The binder covers a patch of helices and neighbouring loops on a GH26 domain-containing protein from Gryllotalpicola, where hydrophobic side chains lie beside charged ones.

Target sequence: MAETPPIDAHATVFEIGGIEVLAGHNVAGVPFLTLARQIRDAHEAGIPIVLHWSSVNPLTHGDAGHNTAPMSVASVLPGGDNHEKYVRWLDHVAMFIEQLTDASGQPIPLVFDLFHEHAGDRFWWTVGGEHPCATPEEFDALGRFTVEYLSGLSGLRTVVYRVES

Starting sequence of the 68-residue minibinder: MSRITAEEVEAMSDAELFQIGLGIMAYRPEATEADFERFKAESRDASPEERRRLRRRFFARIFEIDQQ

The predicted pose of the binder on its target:
């Protein structure tokens, strides 16, 4: 059977924020075991998978609902005071993604849409708003480091990364 | 609570191990930190199959810690 061209297929966005701090549920209250099952079910149904990571702020230790502070991005870049914590957070993210396999044990293809809404003012990686958390140069460095780190992990080779602008 | 045997751990799916392990790591961060750092160091350049084996071994070890 020839592959059918996409006909208005809509990806489903799944939120993994909270995994970085080992929460039992994502920021929307969904347990991670349930989230993994939802991702597998969507994949079996032929629905493309997109991940969002509404990470808590590593500098302020992540007050829910308000997640910005000056110097947040600078603090996680190489040389920053929170760099090692940020790398550990990426390791937690990677562990969750690596266990997303189909019934035959194959990695589920997904797009990791990193640092969503960075032009807004809701997240610690934002370049927008009255008190930006990053310069454009710092945001670019954050994106490069994060993609390079995760894509360098052999268990994540099927992940496609996207940094929206 | 009854101990979870090595045979029972081997029968668990990766998702089940992850969910239980996540809870233990969150509840006892001081008791699991060294094992997590070792897992991270050992798996850094490992093949995907080796990373899976190391991850499952890591979770089995922290289950033992939690049962003590």
């Amino acid at each position: 059977m020839a592959e059918t061209p996409p006909i208005d297929a809509h990806a489903t966005v799944f939120e993994i924020g909270g995994i970085e701090v080992l929460a039992g549920h994502n920021v929307a209250g969904v347990p991670f075991l349930t989230l993994a099952r939802q991702i597998r079910d969507a994949h079996e149904a032929g629905i493309p998978i997109v991940l969002h990571w509404s990470s808590v702020n590593p500098l302020t230790h992540g007050d829910a609902g308000h997640n910005t502070a000056p110097m947040s991005v600078a603090s996680v870049l190489p040389g920053g005071d929170n760099h090692e914590k940020y790398v550990r957070w990426l390791d937690h993210v990677a562990m969750f993604i690596e266990q997303l396999t189909d019934a035959s044990g194959q990695p589920i293809p997904l797009v990791f849409d990193l640092f969503h809404e960075h032009a807004g003012d809701r997240f610690w990686w934002t370049v927008g708003g009255e008190h930006p958390c990053a310069t454009p140069e710092e945001f670019d460095a954050l994106g490069r480091f994060t993609v390079e780190y995760l894509s360098g992990l052999s268990g994540l080779r099927t992940v496609v990364y996207r940094v929206e602008s | 609570m009854s101990r979870i045997t090595a045979e029972e751990v081997e029968a668990m799916s990766d998702a089940e191990l992850f969910q239980i392990g996540l809870g233990i790591m969150a509840y006892r961060p001081e008791a699991t930190e060294a094992d997590f750092e070792r897992f991270k160091a050992e798996s850094r350049d490992a093949s995907p199959e080796e990373r899976r084996r190391l991850r499952r071994r890591f979770f089995a070890r922290i289950f033992e810690i939690d049962q003590q």

Every structure and binding outcome here is a computed prediction, with nothing measured. Each round mutates the incumbent, the best design so far, and is compared with it. Mutated residues always belong to the binder, and the residues they contact belong to the target.

Problem 1. Binder Asp14 has no steady partner, Met25 rests against target Leu22, and Lys40 forms a salt bridge with Asp91. What does Asp14Ser+Met25Lys+Lys40Tyr do?

Solution. The predicted loss is large, and the starting design stays. No reliable binding pose emerges. Removing a charge pair and placing a charge beside leucine are both plausible causes.

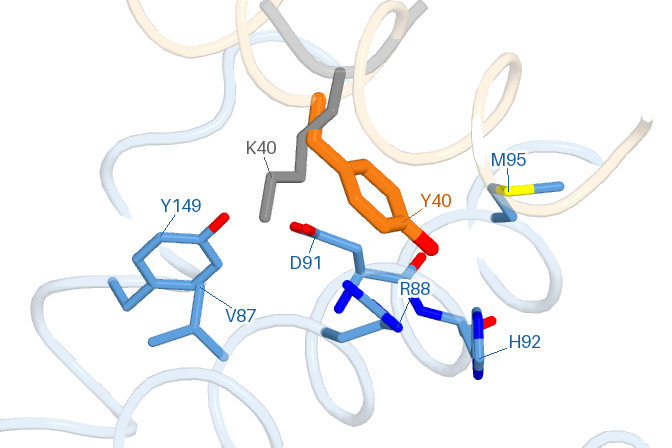
Lys40Tyr, overlaid on the earlier pose near target Asp91 and Tyr149, with the old side chain gray, the new one orange and target residues blue. The close-ups each come from a single predicted structure, whose polar contacts are dashed; the description keeps to bonds found in a majority of the models.

Problem 2. Pro48, in the binder's fourth helix, touches Ser154 in a target loop. How does Pro48Trp fare?

Solution. Predicted binding is greatly improved, and this variant becomes the incumbent. Trp48 lies against Pro107 and Gly155 and makes a backbone hydrogen bond to Ser154. Binder Ser47 also bonds to Ser154 and Arg51 reaches Leu153, although Glu33 loses its salt bridge to Arg88. The broad indole ring probably covers loop surface that proline cannot reach.

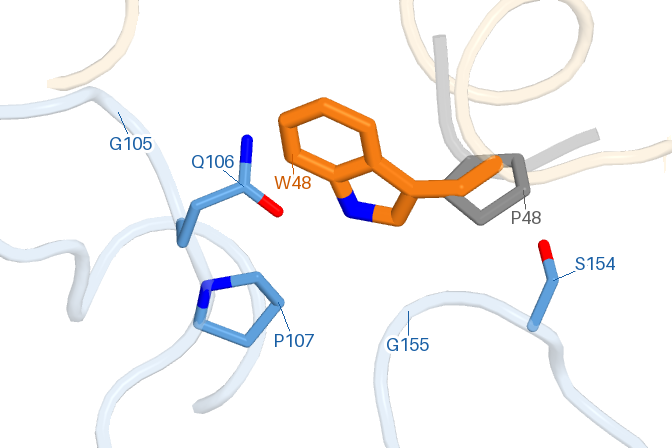
Pro48Trp beside target Pro107, Ser154 and Gly155.

Problem 3. Ala15 grazes target Arg40 and Gln99, loop residue Arg28 has no lasting contact, and Phe36, in the third helix, meets Asp91, His92 and Met95. What follows from Ala15Leu+Arg28Leu+Phe36His?

Solution. The set is predicted to weaken binding severely. The binder cannot be placed with confidence, perhaps because histidine covers the target helix less well than phenylalanine.

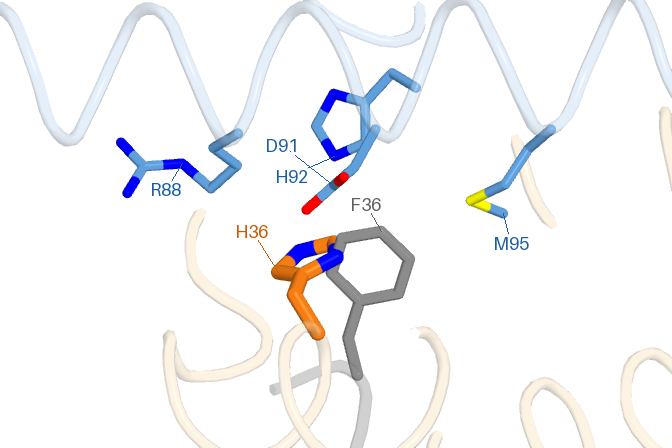
Phe36His with target Asp91, His92 and Met95.

Problem 4. Ala26 touches target Leu22, Arg44 leans on Tyr149, and Phe36 meets Asp91, His92 and Met95. What about Ala26Ile+Phe36His+Arg44Lys?

Solution. This round brings a large predicted loss. Without a dependable pose, there are no new contacts to show which mutation is responsible.

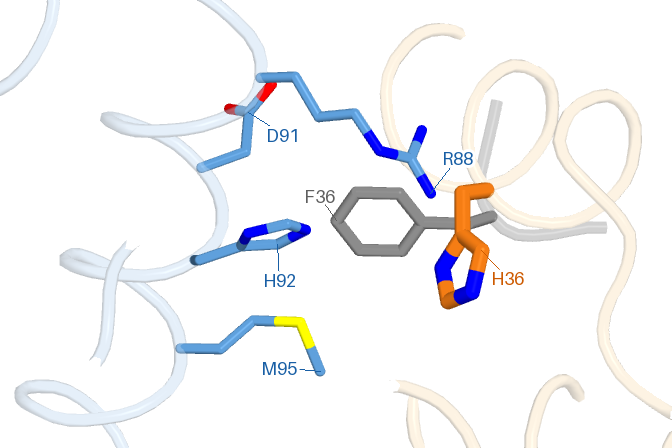
Phe36His, overlaid on the earlier pose, near target His92 and Met95.

Problem 5. In the fourth helix, Arg51 pairs with target Glu98 and touches Leu153, while Phe58 and Phe59 contact Met95. How does Arg51Tyr+Phe58Glu+Phe59Tyr compare?

Solution. The modelled interface deteriorates sharply, leaving no trustworthy pose. Tyrosine cannot replace arginine's charge, and glutamate probably makes a poor neighbour for methionine, but these effects are not separated.

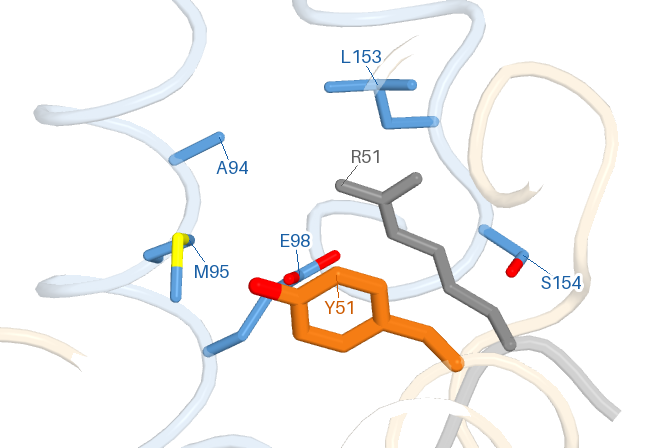
Arg51Tyr, overlaid on the earlier pose, near target Glu98 and Leu153.

Problem 6. Met25 contacts target Leu22, Arg44 contacts Tyr149, and loop residue Ala46 has a backbone hydrogen bond to Ser154. What is the effect of Met25Leu+Arg44Glu+Ala46Arg?

Solution. Predicted binding is much reduced, and the binder's placement is uncertain. Reversing one charge and adding another nearby may disturb its approach to the target loop.

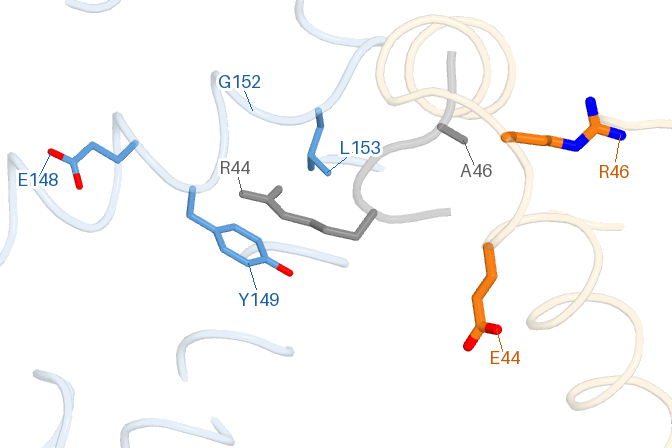
Arg44Glu+Ala46Arg, overlaid on the earlier pose, near target Glu148 and Tyr149.

Problem 7. Gln19, in the second helix, sits against target Leu33. What happens with Gln19Leu?

Solution. The mutation is predicted to weaken binding. Leu19 still touches Leu33, so the contacts do not explain the loss. A hydrophobic neighbour alone is apparently not enough to favor a hydrophobic replacement.

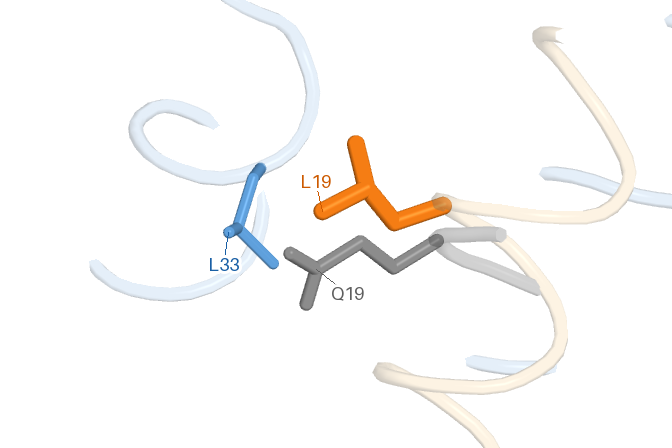
Gln19Leu beside target Leu33.

Problem 8. Phe36 lies across target Asp91, His92 and Met95. What does Phe36His do alone?

Solution. It produces a large predicted loss. His36 keeps only Met95, and binder Ser47, Trp48 and Arg51 lose contacts with target Leu153 or Ser154. New hydrogen bonds from binder Ala15 to Gln99 and Arg55 to Glu98 do not compensate. In this setting, the larger, less polar phenyl ring seems to seat the binder better.

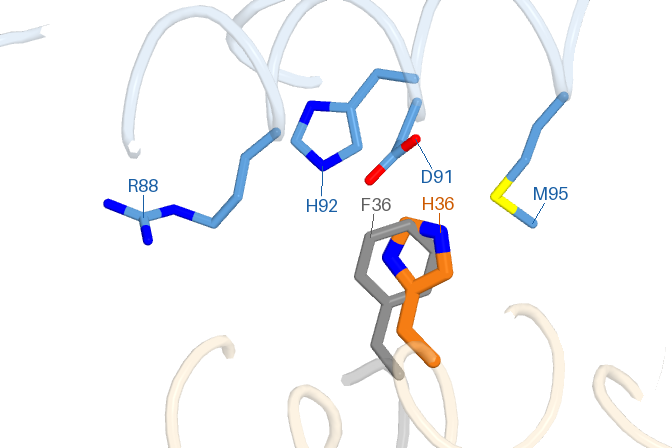
Phe36His among target Arg88, Asp91, His92 and Met95.

Problem 9. Met25 touches target Leu22, Phe36 spans Asp91, His92 and Met95, and Arg55 pairs with Glu98. Where does Met25Asn+Phe36Gln+Arg55Asn lead?

Solution. Predicted binding is severely reduced, with no convincing pose. Three neutral amides replace two hydrophobic side chains and a charge, probably sacrificing both packing and a salt bridge.

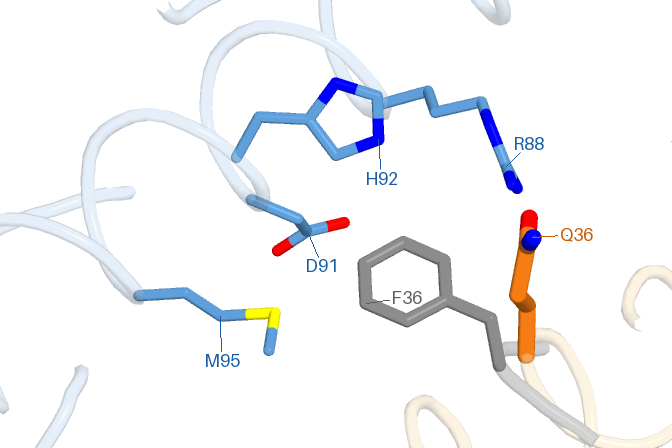
Phe36Gln, overlaid on the earlier pose, near target His92 and Met95.

Problem 10. Arg44 contacts target Tyr149, Trp48 covers Pro107 and Gly155, and Phe58 meets Met95. How does Arg44Gln+Trp48Val+Phe58Ile perform?

Solution. The modelled interface deteriorates badly, and no pose is dependable. All three side chains shrink, so lost surface coverage is a likely cause.

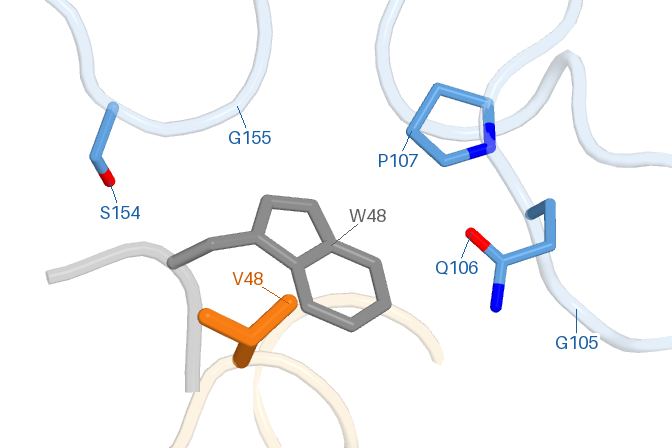
Trp48Val with target Pro107, Ser154 and Gly155.

Problem 11. Ala15 brushes target Arg40 and Gln99, while Phe36 and Phe59 share Met95 as a partner. What comes of Ala15Leu+Phe36His+Phe59Leu?

Solution. A large predicted loss results, without a reliable pose. Phe36His is harmful alone on this incumbent and may suffice to explain it, though the leucines could contribute.

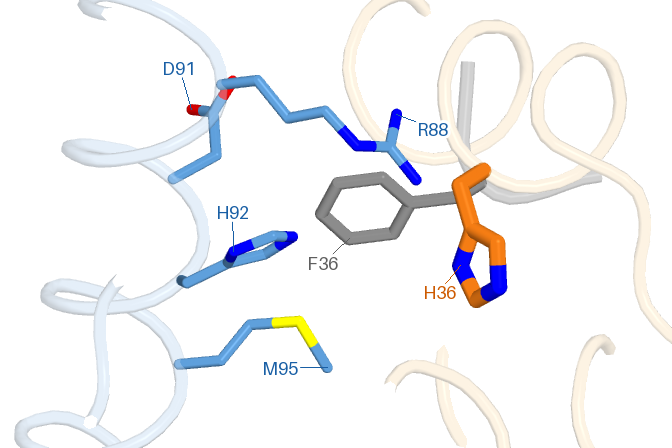
Phe36His, overlaid on the earlier pose, near target Asp91 and Met95.

Problem 12. Ala26 touches target Leu22, Ala34 has no steady partner, and Phe36 meets Asp91, His92 and Met95. What does Ala26Ile+Ala34Pro+Phe36His do?

Solution. The combination is predicted to strengthen binding, and all three mutations join Trp48 in the incumbent. The pose shifts: Ile26 reaches Val21 as well as Leu22, His36 touches Asp91 and Met95, and Pro34 has no steady contact. Binder Glu16 gains Leu33, Phe18 trades Gln99 for Phe32, and Gln19 bonds to the Gly24 backbone, while Ala46 loses its bond to Ser154.

Proline may adjust the third helix so that histidine is tolerated and isoleucine fits the hydrophobic loop. Round 4 also has Ile26 and His36, but it carries Arg44Lys too, so the comparison does not isolate proline.

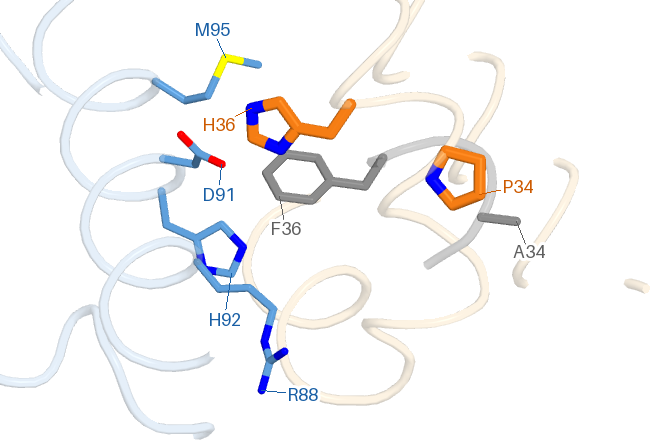
Ala34Pro+Phe36His with target Arg88, Asp91, His92 and Met95.

Problem 13. Phe18 nestles among target Ile19, Phe32, Met95 and Phe96, Ile26 contacts Val21 and Leu22, and Arg55 pairs with Glu98. How does Phe18His+Ile26Ala+Arg55Glu fare?

Solution. Predicted binding is greatly reduced. The binder adopts a different pose, with His18 on Val111, Ala26 on Pro109 and Glu55 on Val160, and both His18 and Glu55 engage target Arg162. Weaker hydrophobic packing and repulsion from Glu98 plausibly disfavor the original site.

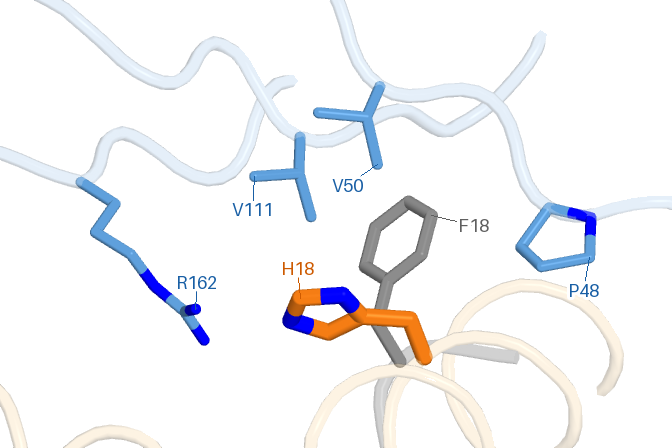
Phe18His, with the old binder overlaid on the new pose, near target Val111 and Arg162.

Problem 14. Gln19 now hydrogen bonds to the target backbone at Gly24, Phe32 and Leu33, besides resting on Leu33. What does Gln19Leu do here?

Solution. The predicted loss is large. Leu19 keeps the Leu33 contact, but its side chain cannot hydrogen bond, and binder Phe18 and Leu22 both lose target Phe32, despite some gains elsewhere. The amide's additional bonds probably explain why replacing it costs more than in round 7.

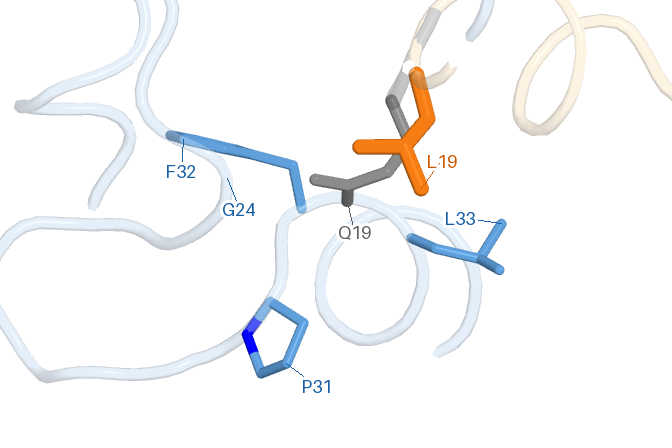
Gln19Leu with target Gly24, Phe32 and Leu33.

Problem 15. Ala15, in the second helix, makes a backbone hydrogen bond to target Gln99. What follows from Ala15Leu?

Solution. The modelled interface deteriorates greatly. Leu15 reaches Leu33 and Ala36 but loses the Gln99 bond, while binder Glu16 loses Leu33, and Phe18 and Gln19 lose contacts with Phe32. The added bulk seems to displace its neighbours.

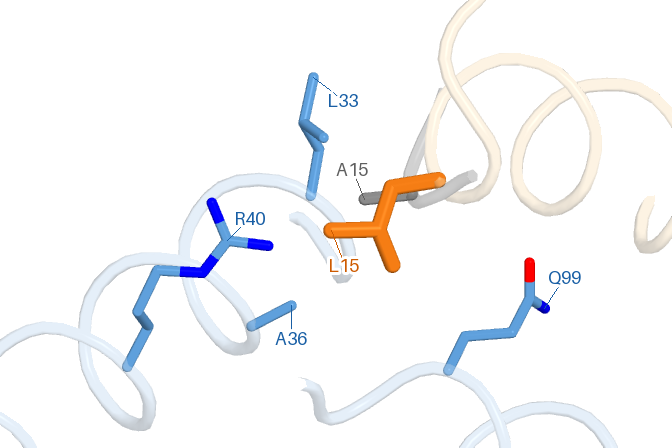
Ala15Leu among target Leu33, Ala36, Arg40 and Gln99.

Problem 16. Ile26 contacts target Val21 and Leu22, Lys40 pairs with Asp91 and hydrogen bonds to Tyr149, and Phe59 touches Met95. What about Ile26Thr+Lys40Leu+Phe59Asp?

Solution. Together they are predicted to weaken binding drastically, and no credible pose remains. Each is a plausible mismatch, since two hydrophobic contacts turn polar and a charged partner turns hydrophobic.

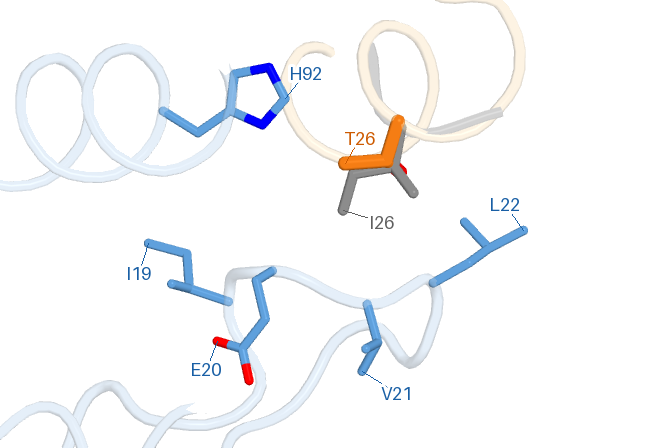
Ile26Thr, overlaid on the earlier pose, near target Val21 and Leu22.

Problem 17. Met25 touches target His92, Trp48 covers Glu98, Pro107 and Gly155 and bonds to the Gly105 backbone, and Arg51 engages Glu98 and Ser154. How does Met25His+Trp48Thr+Arg51Tyr compare?

Solution. There is a large predicted loss, with the binder's position unresolved. Removing both the indole and the positive charge probably loosens the fourth helix's hold, although His25 may also matter.

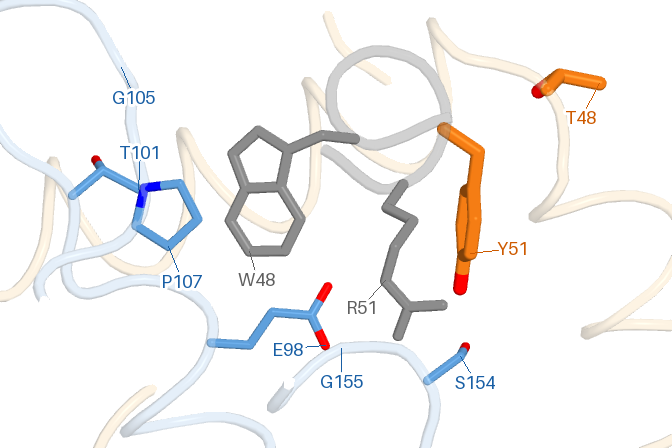
Trp48Thr+Arg51Tyr, overlaid on the earlier pose, near target Glu98, Pro107 and Ser154.

Problem 18. Ala15 bonds to target Gln99, Glu33 forms a salt bridge with Arg88, and Phe59 rests on Met95. What is the effect of Ala15Ile+Glu33Ile+Phe59Asn?

Solution. Predicted binding is sharply reduced. Ile15 touches Leu33, Ala36, Phe96 and Gln99 without the hydrogen bond, Ile33 meets Arg88 without a charge pair, and Asn59 only grazes Met95. Binder Phe18 loses Phe32, as in round 15, which suggests crowding at position 15 is part of the cause.

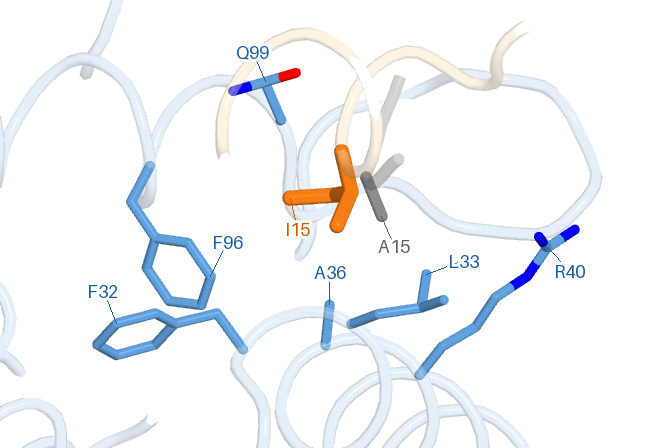
Ala15Ile among target Leu33, Ala36, Phe96 and Gln99.

Problem 19. Met1, at the binder's amino terminus, has no lasting target contact. What happens with Met1Gly?

Solution. Predicted binding is essentially unchanged, and the incumbent stays. Gly1 also lacks a steady partner, so this position probably contributes little.

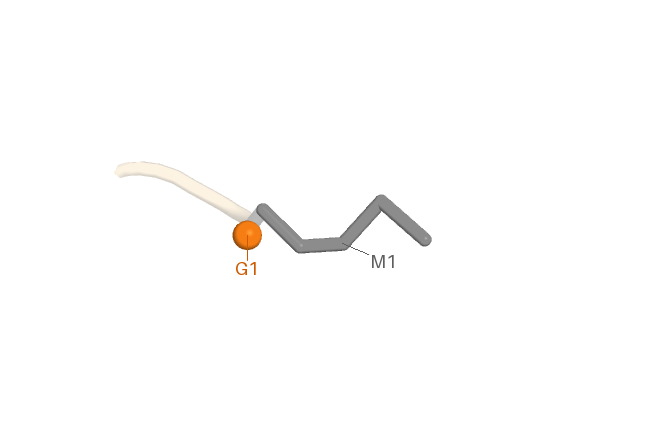
Met1Gly, with no target residue close enough to be drawn.

The best design overall comes from round 12 and carries Ala26Ile+Ala34Pro+Phe36His+Pro48Trp. It shows a large predicted gain over the start, and its interface is modelled with confidence.

Final sequence: MSRITAEEVEAMSDAELFQIGLGIMIYRPEATEPDHERFKAESRDASWEERRRLRRRFFARIFEIDQQ

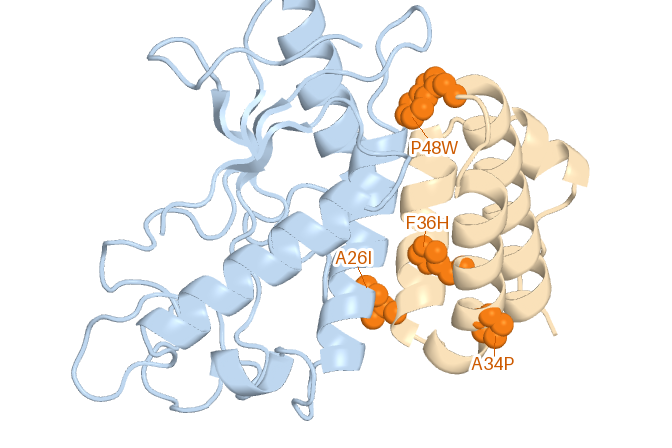
The whole final complex, with the target pale blue, the binder pale orange and the side chains that differ from the start as orange spheres.

Against this target, the predictions favor a hydrophobic centre. Binder Phe18 and Leu22 sit against target Ile19 and Phe32, binder Phe39, Phe58 and Phe59 gather around target Met95, and binder Ile26 covers target Val21 and Leu22. A large aromatic at position 48, covering target Pro107 and Gly155, is the one gain traced to a single mutation.

Around that centre, they favor a small residue at binder position 15 and a glutamine at 19 that can bond to the target backbone. They also retain complementary charges: binder Lys40 with target Asp91, Arg51 and Arg55 with target Glu98, and Glu33 with target Arg88. Support for these pairs, and for the hydrophobic centre, comes from modelled contacts and combined mutations, so their individual worth is uncertain.

The predictions disfavor bulk at 15, leucine at 19, and combinations that shrink Trp48, remove salt bridges or put polar groups on hydrophobic patches. Position 36 depends on its surroundings: phenylalanine beats histidine as a lone choice, and histidine appears in an improved design only alongside both Ile26 and Pro34.